# Tuning a nanobody against a bacterial acylphosphatase

Our target is an acylphosphatase from Lentisphaerota, a member of a family of small enzymes that hydrolyse acyl phosphates. The site we are looking at spans several of its beta strands and the loop region near its C terminus.

Here is the target: MSDIARCVRVHGRVTGVGFRYATLRQAGPYGTLKGYVRNVDSFTVECLLQGETGEVQAMVAWLRQGPPSARVTDFQVAEMPLDPELPTFQMTF

And here is our starting binder, a nanobody of 115 residues: QVQLVESGGGLVQAGGSLRLSCAASGFTLSLYWTAWYRQAPGKEREWVAAINPVLLTTKYADSVKGRFTISRDNAKNTVYLQMNSLKPEDTAVYYCYVFADGSYWGQGTQVTVSA

Predicted structure:
Amino acid sequence: MSDIARCVRVHGRVTGVGFRYATLRQAGPYGTLKGYVRNVDSFTVECLLQGETGEVQAMVAWLRQGPPSARVTDFQVAEMPLDPELPTFQMTF
Amino acid sequence: QVQLVESGGGLVQAGGSLRLSCAASGFTLSLYWTAWYRQAPGKEREWVAAINPVLLTTKYADSVKGRFTISRDNAKNTVYLQMNSLKPEDTAVYYCYVFADGSYWGQGTQVTVSA
């Protein structure tokens, strides 16, 4: 199995709408995910994902819309180098 | 609007040192994952070093560990790459990279290490 890492930036009405908690719930079934989700500013959520390719790709696809309460207006993804010291997927501030 | 301007490259003898700078405008550098990449002629661009501002960590490619140091000065909105014990294989164009509301690259600065 190959691991990949991606950093996702989601813009819009994405703070104060439960986005970070929804992201954690969405990640819960996956066994390999490392990284974090955080609010960058009032309009931006950042999610760093590392893990099994299928799990990361599934999370990236979900993040494009987020929970029903969110309104995503822009979505950016960057490839990241692998970091074996990343923590298990968590919410940060 | 958003700009990254690199400087500090040049010609140096093996064993020497250089300090690269990348000054950012249009955004606050300390909020975002910031890295240095390099590309030698005929090779793919490779990651060199990064700062993760969330985890407060620095990471390095194996080929440069112990010789290169990434740092930043938040007051100057600038990231640095201190390169010590330079080798001819470090010869490349070095690029500053920031992932903010998108991917931003500097213009690149040439580093040439002679034997």
């Amino acid at each position: 199995m190959s691991d990949i890492a991606r950093c996702v930036r989601v813009h819009g009405r994405v703070t104060g709408v439960g986005f970070r908690y929804a992201t954690l719930r969405q990640a819960g079934p996956y066994g390999t995910l490392k990284g974090y989700v955080r609010n960058v500013d009032s309009f931006t959520v950042e999610c760093l994902l590392q893990g099994e390719t299928g799990e990361v790709q599934a999370m990236v696809a979900w993040l494009r819309q987020g929970p029903p309460s969110a309104r995503v207006t822009d979505f950016q993804v960057a490839e990241m180098p692998l970091d074996p010291e990343l923590p298990t997927f968590q919410m940060t501030f | 609007q958003v700009q990254l301007v690199e400087s500090g490259g040049g010609l140096v003898q093996a064993g020497g040192s250089l300090r690269l700078s990348c000054a950012a405008s249009g955004f606050t550098l300390s909020l975002y994952w910031t890295a240095w990449y390099r590309q030698a002629p005929g090779k793919e661009r490779e990651w060199v070093a990064a700062i993760n501002p969330v985890l407060l960590t620095t990471k390095y490619a194996d080929s440069v560990k112990g010789r290169f140091t990434i740092s930043r000065d938040n007051a100057k909105n600038t990231v640095y790459l201190q390169m010590n014990s330079l080798k001819p294989e470090d010869t490349a164009v070095y690029y500053c990279y920031v992932f903010a509301d998108g991917s931003y690259w500097g213009q690149g600065t040439q580093v040439t290490v002679s034997a």

Numbering runs sequentially along each chain and follows no antibody scheme. All the structures here, and all the effects on binding, are computed rather than measured. At each step, one mutation is made in the best design so far and compared with it.

## Phenylalanine 99 to valine

We begin in the binder's CDR3, changing phenylalanine 99 to valine. Phe99 lies against the target's Cys7, Arg9, Gln76, Val77, Ala78 and Met80, and makes a backbone hydrogen bond with Arg9.

Predicted affinity is much lower, and the variant cannot be placed reliably on the target. Valine is hydrophobic too, but probably too short to cover a patch that spans two strands.

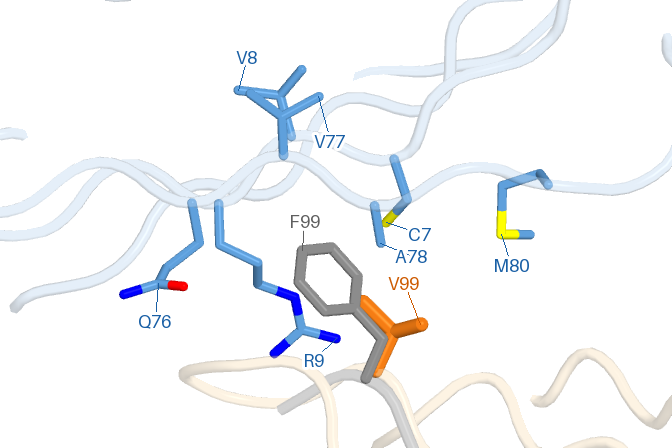
Phenylalanine 99 (gray) to valine (orange), with target residues in blue, including Cys7, Arg9, Gln76 and Ala78. Dashes in these pictures mark polar contacts in a single prediction; a bond that most other predictions lack is treated as absent in the text.

## Tryptophan 33 to phenylalanine

In CDR1, we change tryptophan 33 to phenylalanine. The tryptophan rests on the target's Met80 and Pro81.

This mutation is predicted to be deleterious, and it leaves no dependable structure to inspect. Methionine and proline both pack well against aromatic faces, so the smaller ring may give up useful surface.

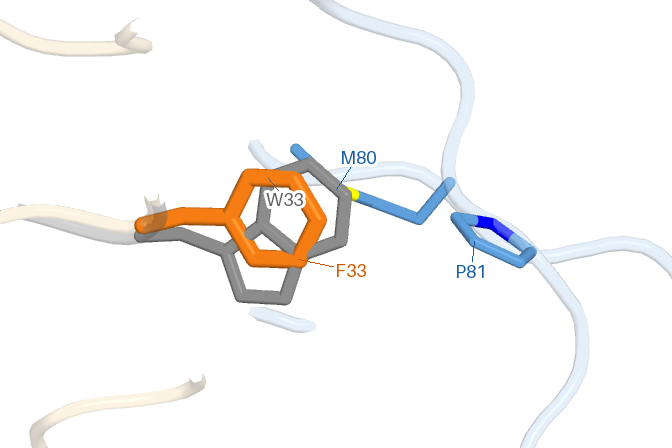
Tryptophan 33 to phenylalanine, beside the target's Met80 and Pro81.

## Leucine 31 to phenylalanine

Staying in CDR1, we take leucine 31 to phenylalanine. Leu31 meets the target through a backbone hydrogen bond with Arg38.

The variant comes out far behind in the prediction, with its position on the target uncertain. Phenylalanine could make the same backbone bond, so that contact does not explain the loss.

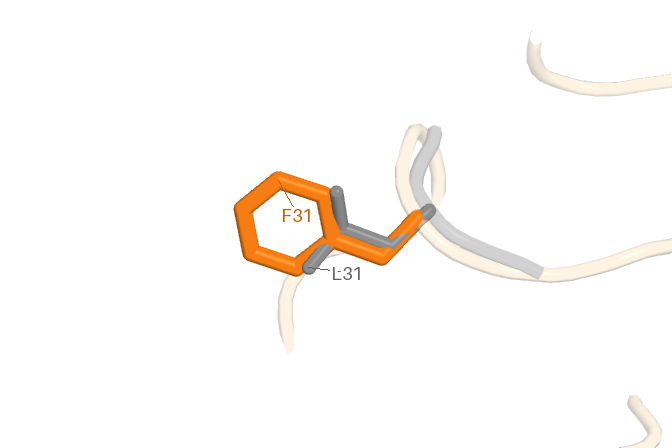
Leucine 31 to phenylalanine, with the variant overlaid on the earlier design's pose.

## Valine 54 to methionine

Over in CDR2, we change valine 54 to methionine. The valine nestles among the target's Tyr36, Arg38 and Thr92.

We get a design that is expected to be a weaker binder, and its contacts are unresolved. Perhaps a long, flexible side chain fits poorly where a compact one sits.

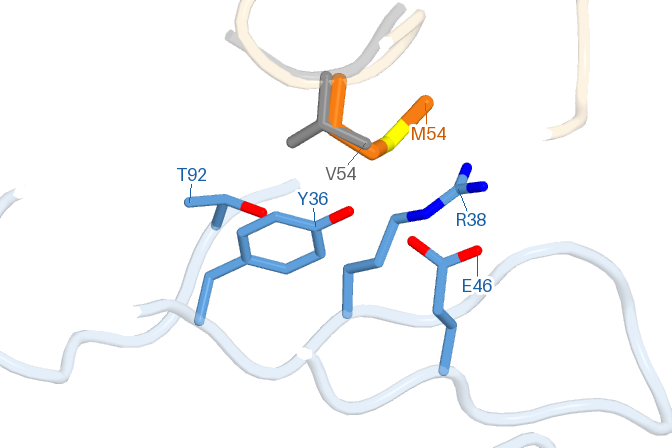
Valine 54 to methionine, among the target's Tyr36, Arg38, Glu46 and Thr92.

## Valine 54 to isoleucine

Now we try valine 54 to isoleucine, facing the same target residues, Tyr36, Arg38 and Thr92. This keeps valine's branching and adds one carbon.

Predicted affinity is lower, and no clear binding geometry emerges. With both larger side chains falling behind, a reasonable inference is that room here is limited.

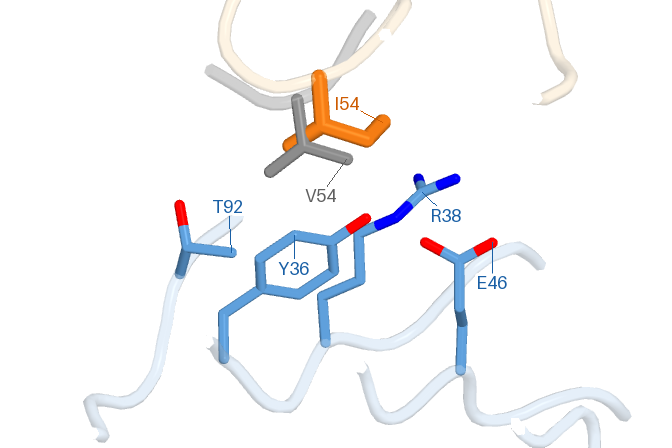
Valine 54 to isoleucine, with the target's Tyr36, Arg38, Glu46 and Thr92.

## Tyrosine 97 to tryptophan

At the base of CDR3, we change tyrosine 97 to tryptophan. The tyrosine only grazes the target's Ala78.

In the prediction this variant comes out behind, without a trustworthy placement. The bigger ring may be hard to accommodate, though so faint a contact tells us little.

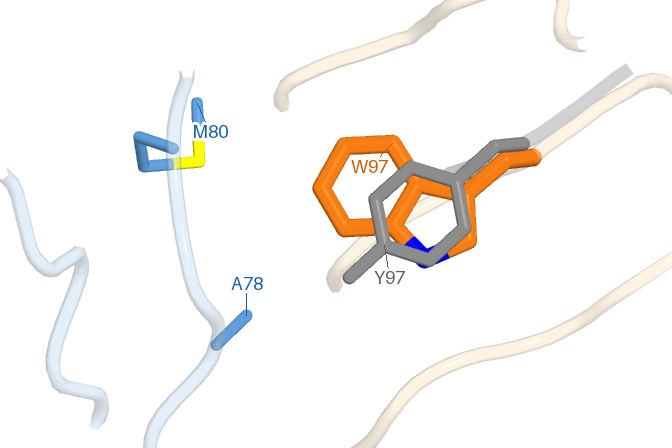
Tyrosine 97 to tryptophan, near the target's Ala78 and Met80.

## Lysine 59 to arginine

Back in CDR2, we take lysine 59 to arginine. The lysine lies against Asp83 and Glu85 in a target loop and forms salt bridges with both.

Predicted affinity is higher, so we carry Arg59 forward in the best design so far. Arginine keeps the same packing partners and salt bridges. Its broad guanidinium group may engage the two carboxylates with better geometry.

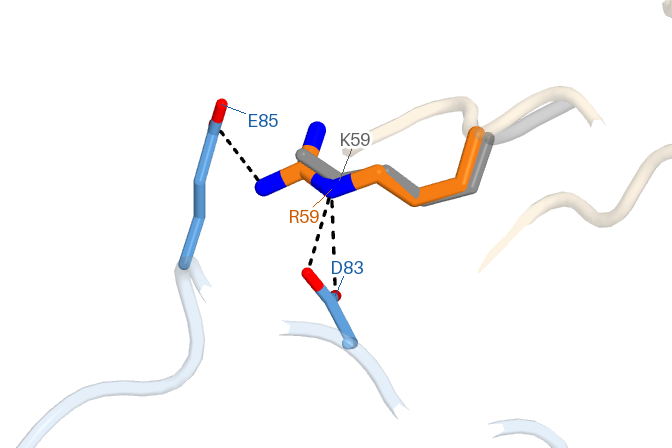
Lysine 59 to arginine, beside the target's Asp83 and Glu85.

## Serine 103 to tyrosine

The next step is serine 103 to tyrosine, in CDR3. The serine makes only glancing contact with the target's Ala78.

The mutation is predicted to be strongly deleterious. We have no reliable view of its contacts, but a bulky ring might crowd this edge of the interface or reshape the loop.

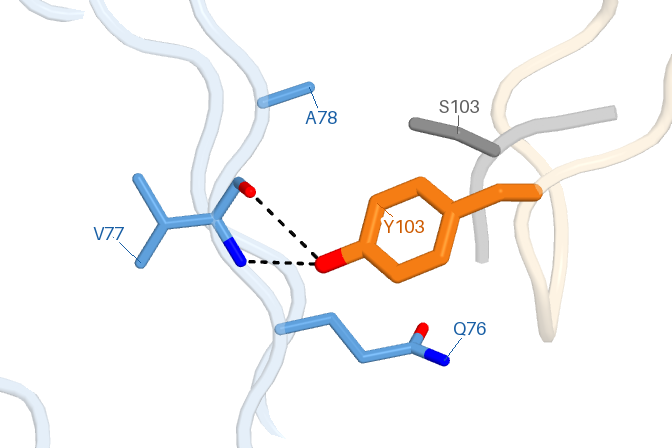
Serine 103 to tyrosine, near the target's Gln76, Val77 and Ala78.

## Alanine 100 to glycine

Also in CDR3, we change alanine 100 to glycine. Ala100 makes a backbone hydrogen bond with the target's Arg9.

Predicted affinity is far lower, and the complex is poorly defined. Glycine frees the backbone, which could make it more costly to hold this stretch in shape for hydrogen bonding.

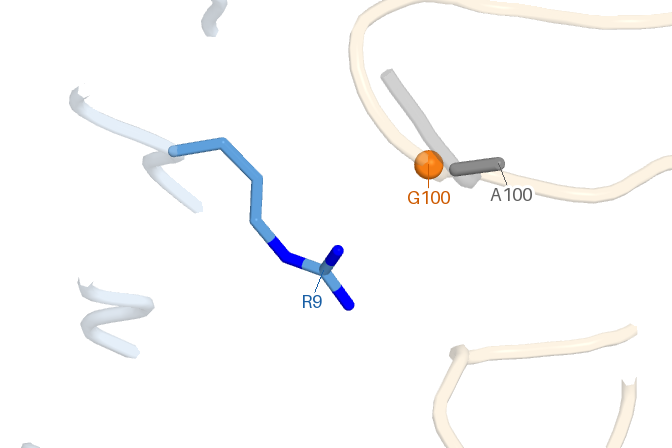
Alanine 100 to glycine, next to the target's Arg9.

## Phenylalanine 99 to glutamate

Next door, we try phenylalanine 99 to glutamate. The ring contacts the target's Arg9, along with Cys7, Gln76, Val77, Ala78 and Met80.

This variant is expected to be a much weaker binder, and it finds no convincing position. Any attraction to the target's arginine is probably outweighed by losing the ring and putting a charge against nonpolar surface.

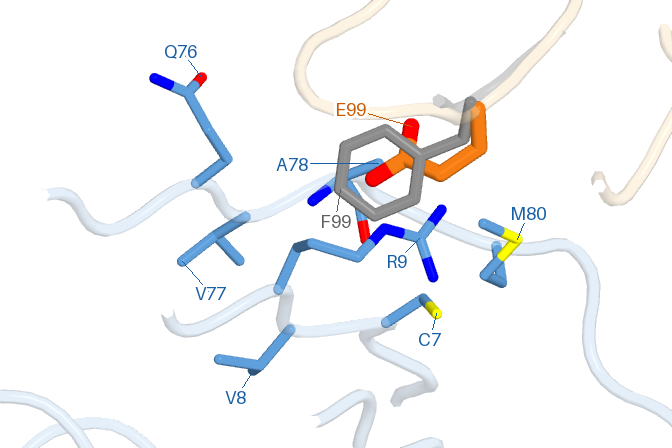
Phenylalanine 99 to glutamate, overlaid on the earlier design's pose, with target residues including Cys7, Arg9 and Ala78.

## Alanine 100 to leucine

Now we take alanine 100 to leucine, enlarging a CDR3 residue whose contact is a backbone hydrogen bond with the target's Arg9.

The mutation is predicted to be beneficial, and Leu100 joins Arg59 in the best design so far. Leucine keeps the hydrogen bond and adds no target contact of its own. Its neighbour Phe99, however, picks up the target's Val8 and lets go of Met80. The benefit may therefore be indirect, coming from how CDR3 sits.

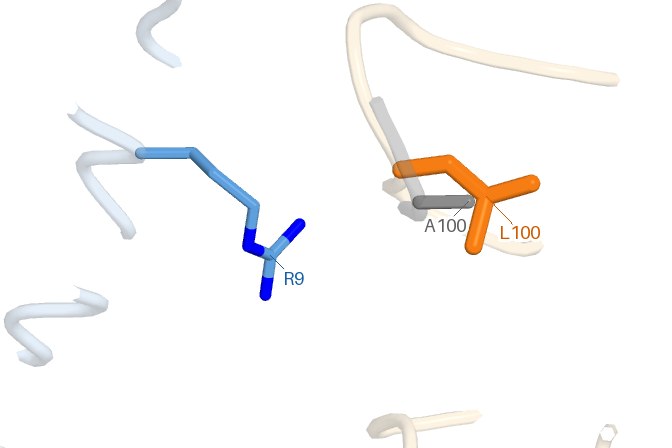
Alanine 100 to leucine, next to the target's Arg9.

## Tryptophan 33 to methionine

We return to CDR1 for tryptophan 33 to methionine, replacing the ring that covers the target's Met80 and Pro81.

The design comes out far behind in the prediction. Methionine merely brushes the target's Leu48 and Met80, and the packing on Pro81 is gone. Taken with the phenylalanine result, this suggests that the full breadth of tryptophan matters.

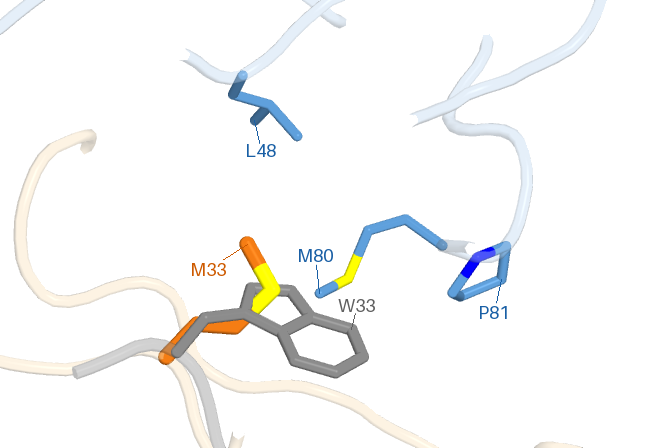
Tryptophan 33 to methionine, with the target's Leu48, Met80 and Pro81.

## Glycine 102 to threonine

In CDR3, we change glycine 102 to threonine. The glycine is just within reach of the target's Gln76.

This one is predicted to be about neutral, and we keep the glycine. Threonine makes no consistent contact with the target, which may be why it is tolerated. The binder's Phe99 loses touch with the target's Val8, so that contact alone seems not to be decisive.

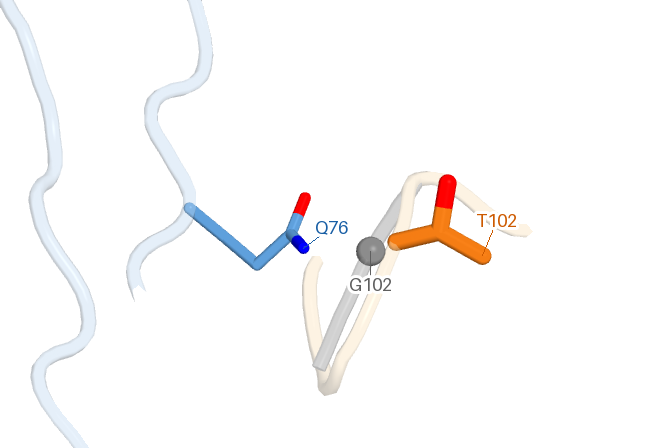
Glycine 102 to threonine, near the target's Gln76.

## Arginine 59 to lysine

This step takes arginine 59 back to lysine, now with Leu100 in the binder. The arginine bridges the target's Asp83 and Glu85.

Predicted affinity is lower, so arginine stays. Lysine still packs against both acids and forms both salt bridges. We have now seen the same preference in two backgrounds, plausibly because of the shape of the charged group.

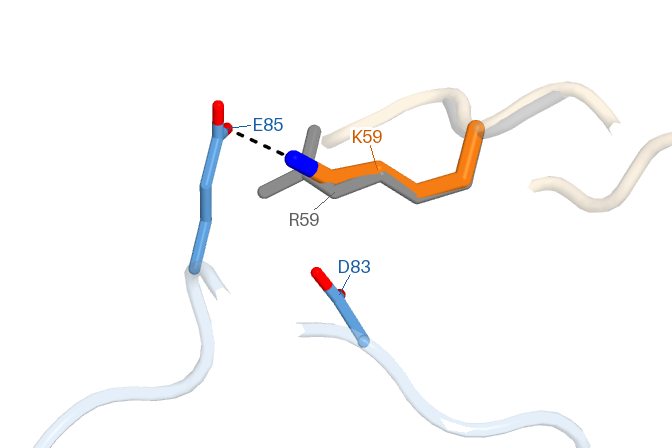
Arginine 59 to lysine, beside the target's Asp83 and Glu85.

## Asparagine 52 to alanine

Elsewhere in CDR2, we change asparagine 52 to alanine. Asn52 forms a hydrogen bond with the target's Tyr36.

A much weaker binder is expected, and we cannot say with confidence where it sits. Alanine has no amide, so the likely cost is that hydrogen bond, perhaps along with some support for the shape of CDR2.

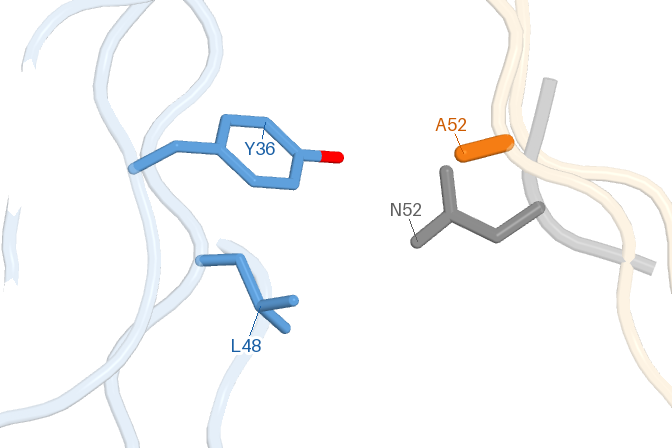
Asparagine 52 to alanine, with the target's Tyr36 and Leu48.

## Arginine 59 to tyrosine

Next comes arginine 59 to tyrosine, which puts an aromatic ring where the binder pairs with the target's Asp83 and Glu85.

The prediction puts this variant far behind and gives it no settled orientation. Tyrosine can donate a hydrogen bond, but without a positive charge it presumably cannot make up for the salt bridges.

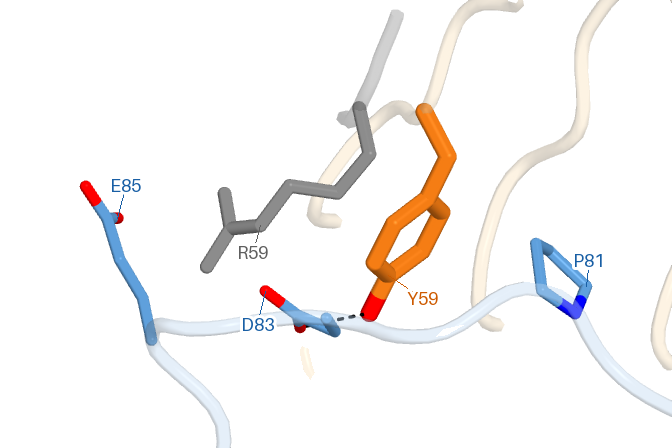
Arginine 59 to tyrosine, near the target's Pro81, Asp83 and Glu85.

## Tyrosine 32 to methionine

In CDR1, we change tyrosine 32 to methionine. The tyrosine leans on the target's Arg9 and Val40.

Here predicted affinity is much lower. Methionine only skims those two residues, and the binder's Phe99 loses both its packing on the target's Val8 and its backbone hydrogen bond with Arg9. The tyrosine ring may thus help seat CDR3 as well as making contacts itself.

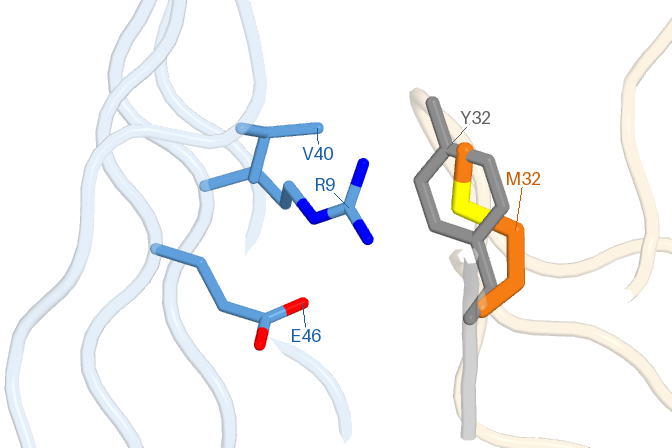
Tyrosine 32 to methionine, with the target's Arg9, Val40 and Glu46.

## Phenylalanine 99 to tyrosine

Now we add a hydroxyl, taking phenylalanine 99 to tyrosine. In the best design so far, this ring spans the target's Cys7 to Arg9 and Gln76 to Ala78.

The mutation is predicted to be highly deleterious, and no credible arrangement of the complex appears. The hydroxyl may lack room or a bonding partner. Together with valine and glutamate, it points to a close fit around a nonpolar ring.

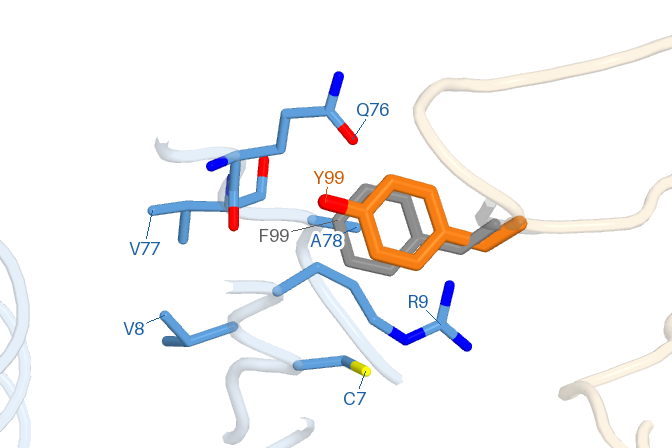
Phenylalanine 99 to tyrosine, among the target's Cys7 to Arg9 and Gln76 to Ala78.

## Arginine 59 to glycine

With arginine 59 to glycine, we remove the CDR2 side chain that reaches the target's Asp83 and Glu85.

Predicted affinity is far lower. Glycine makes no lasting contact with the target, and the binder's Phe99 also slips off the target's Val8. As with tyrosine at position 59, the missing salt bridges are the likeliest cause.

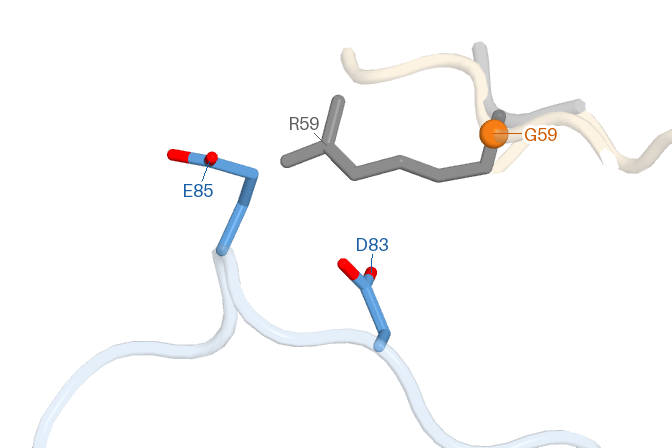
Arginine 59 to glycine, beside the target's Asp83 and Glu85.

## The resulting design

The best design overall carries two mutations, lysine 59 to arginine and alanine 100 to leucine. Its predicted affinity is much higher than that of the starting nanobody, although confidence in the modelled interface is only moderate.

Here is its sequence: QVQLVESGGGLVQAGGSLRLSCAASGFTLSLYWTAWYRQAPGKEREWVAAINPVLLTTRYADSVKGRFTISRDNAKNTVYLQMNSLKPEDTAVYYCYVFLDGSYWGQGTQVTVSA

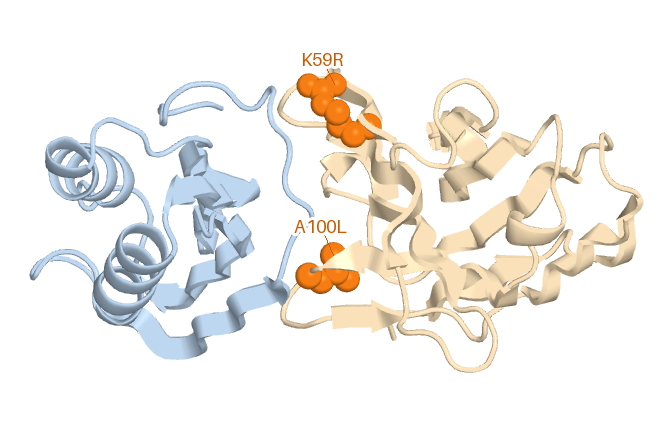
The whole final complex, with the target in pale blue, the binder in pale orange, and the binder's Arg59 and Leu100 as orange spheres.

## What this target wants from a binder

So what should we take away? The predictions favor an interface carried by three aromatic residues on the binder. Phe99 spans the target's strands around Cys7 and Ala78, Trp33 covers its Met80 and Pro81, and Tyr32 meets its Arg9 and Val40. Every replacement tried at these positions falls behind, including other aromatics.

Opposite the target's Asp83 and Glu85, they favor a positive charge at binder position 59, with arginine ahead of lysine. Beside the target's Tyr36, they favor a hydrogen-bonding asparagine at 52 and a compact valine at 54. At binder position 100, where the backbone bonds with the target's Arg9, leucine leads alanine and glycine trails far behind. The binder's Trp47 and Leu55 also make contact, but we have no mutations to tell us what they need.

As for what to avoid, the predictions argue against shrinking the three rings, adding polarity at binder position 99, removing the charge at 59, and adding bulk at 31, 54, 97 or 103, at least with the side chains tried here.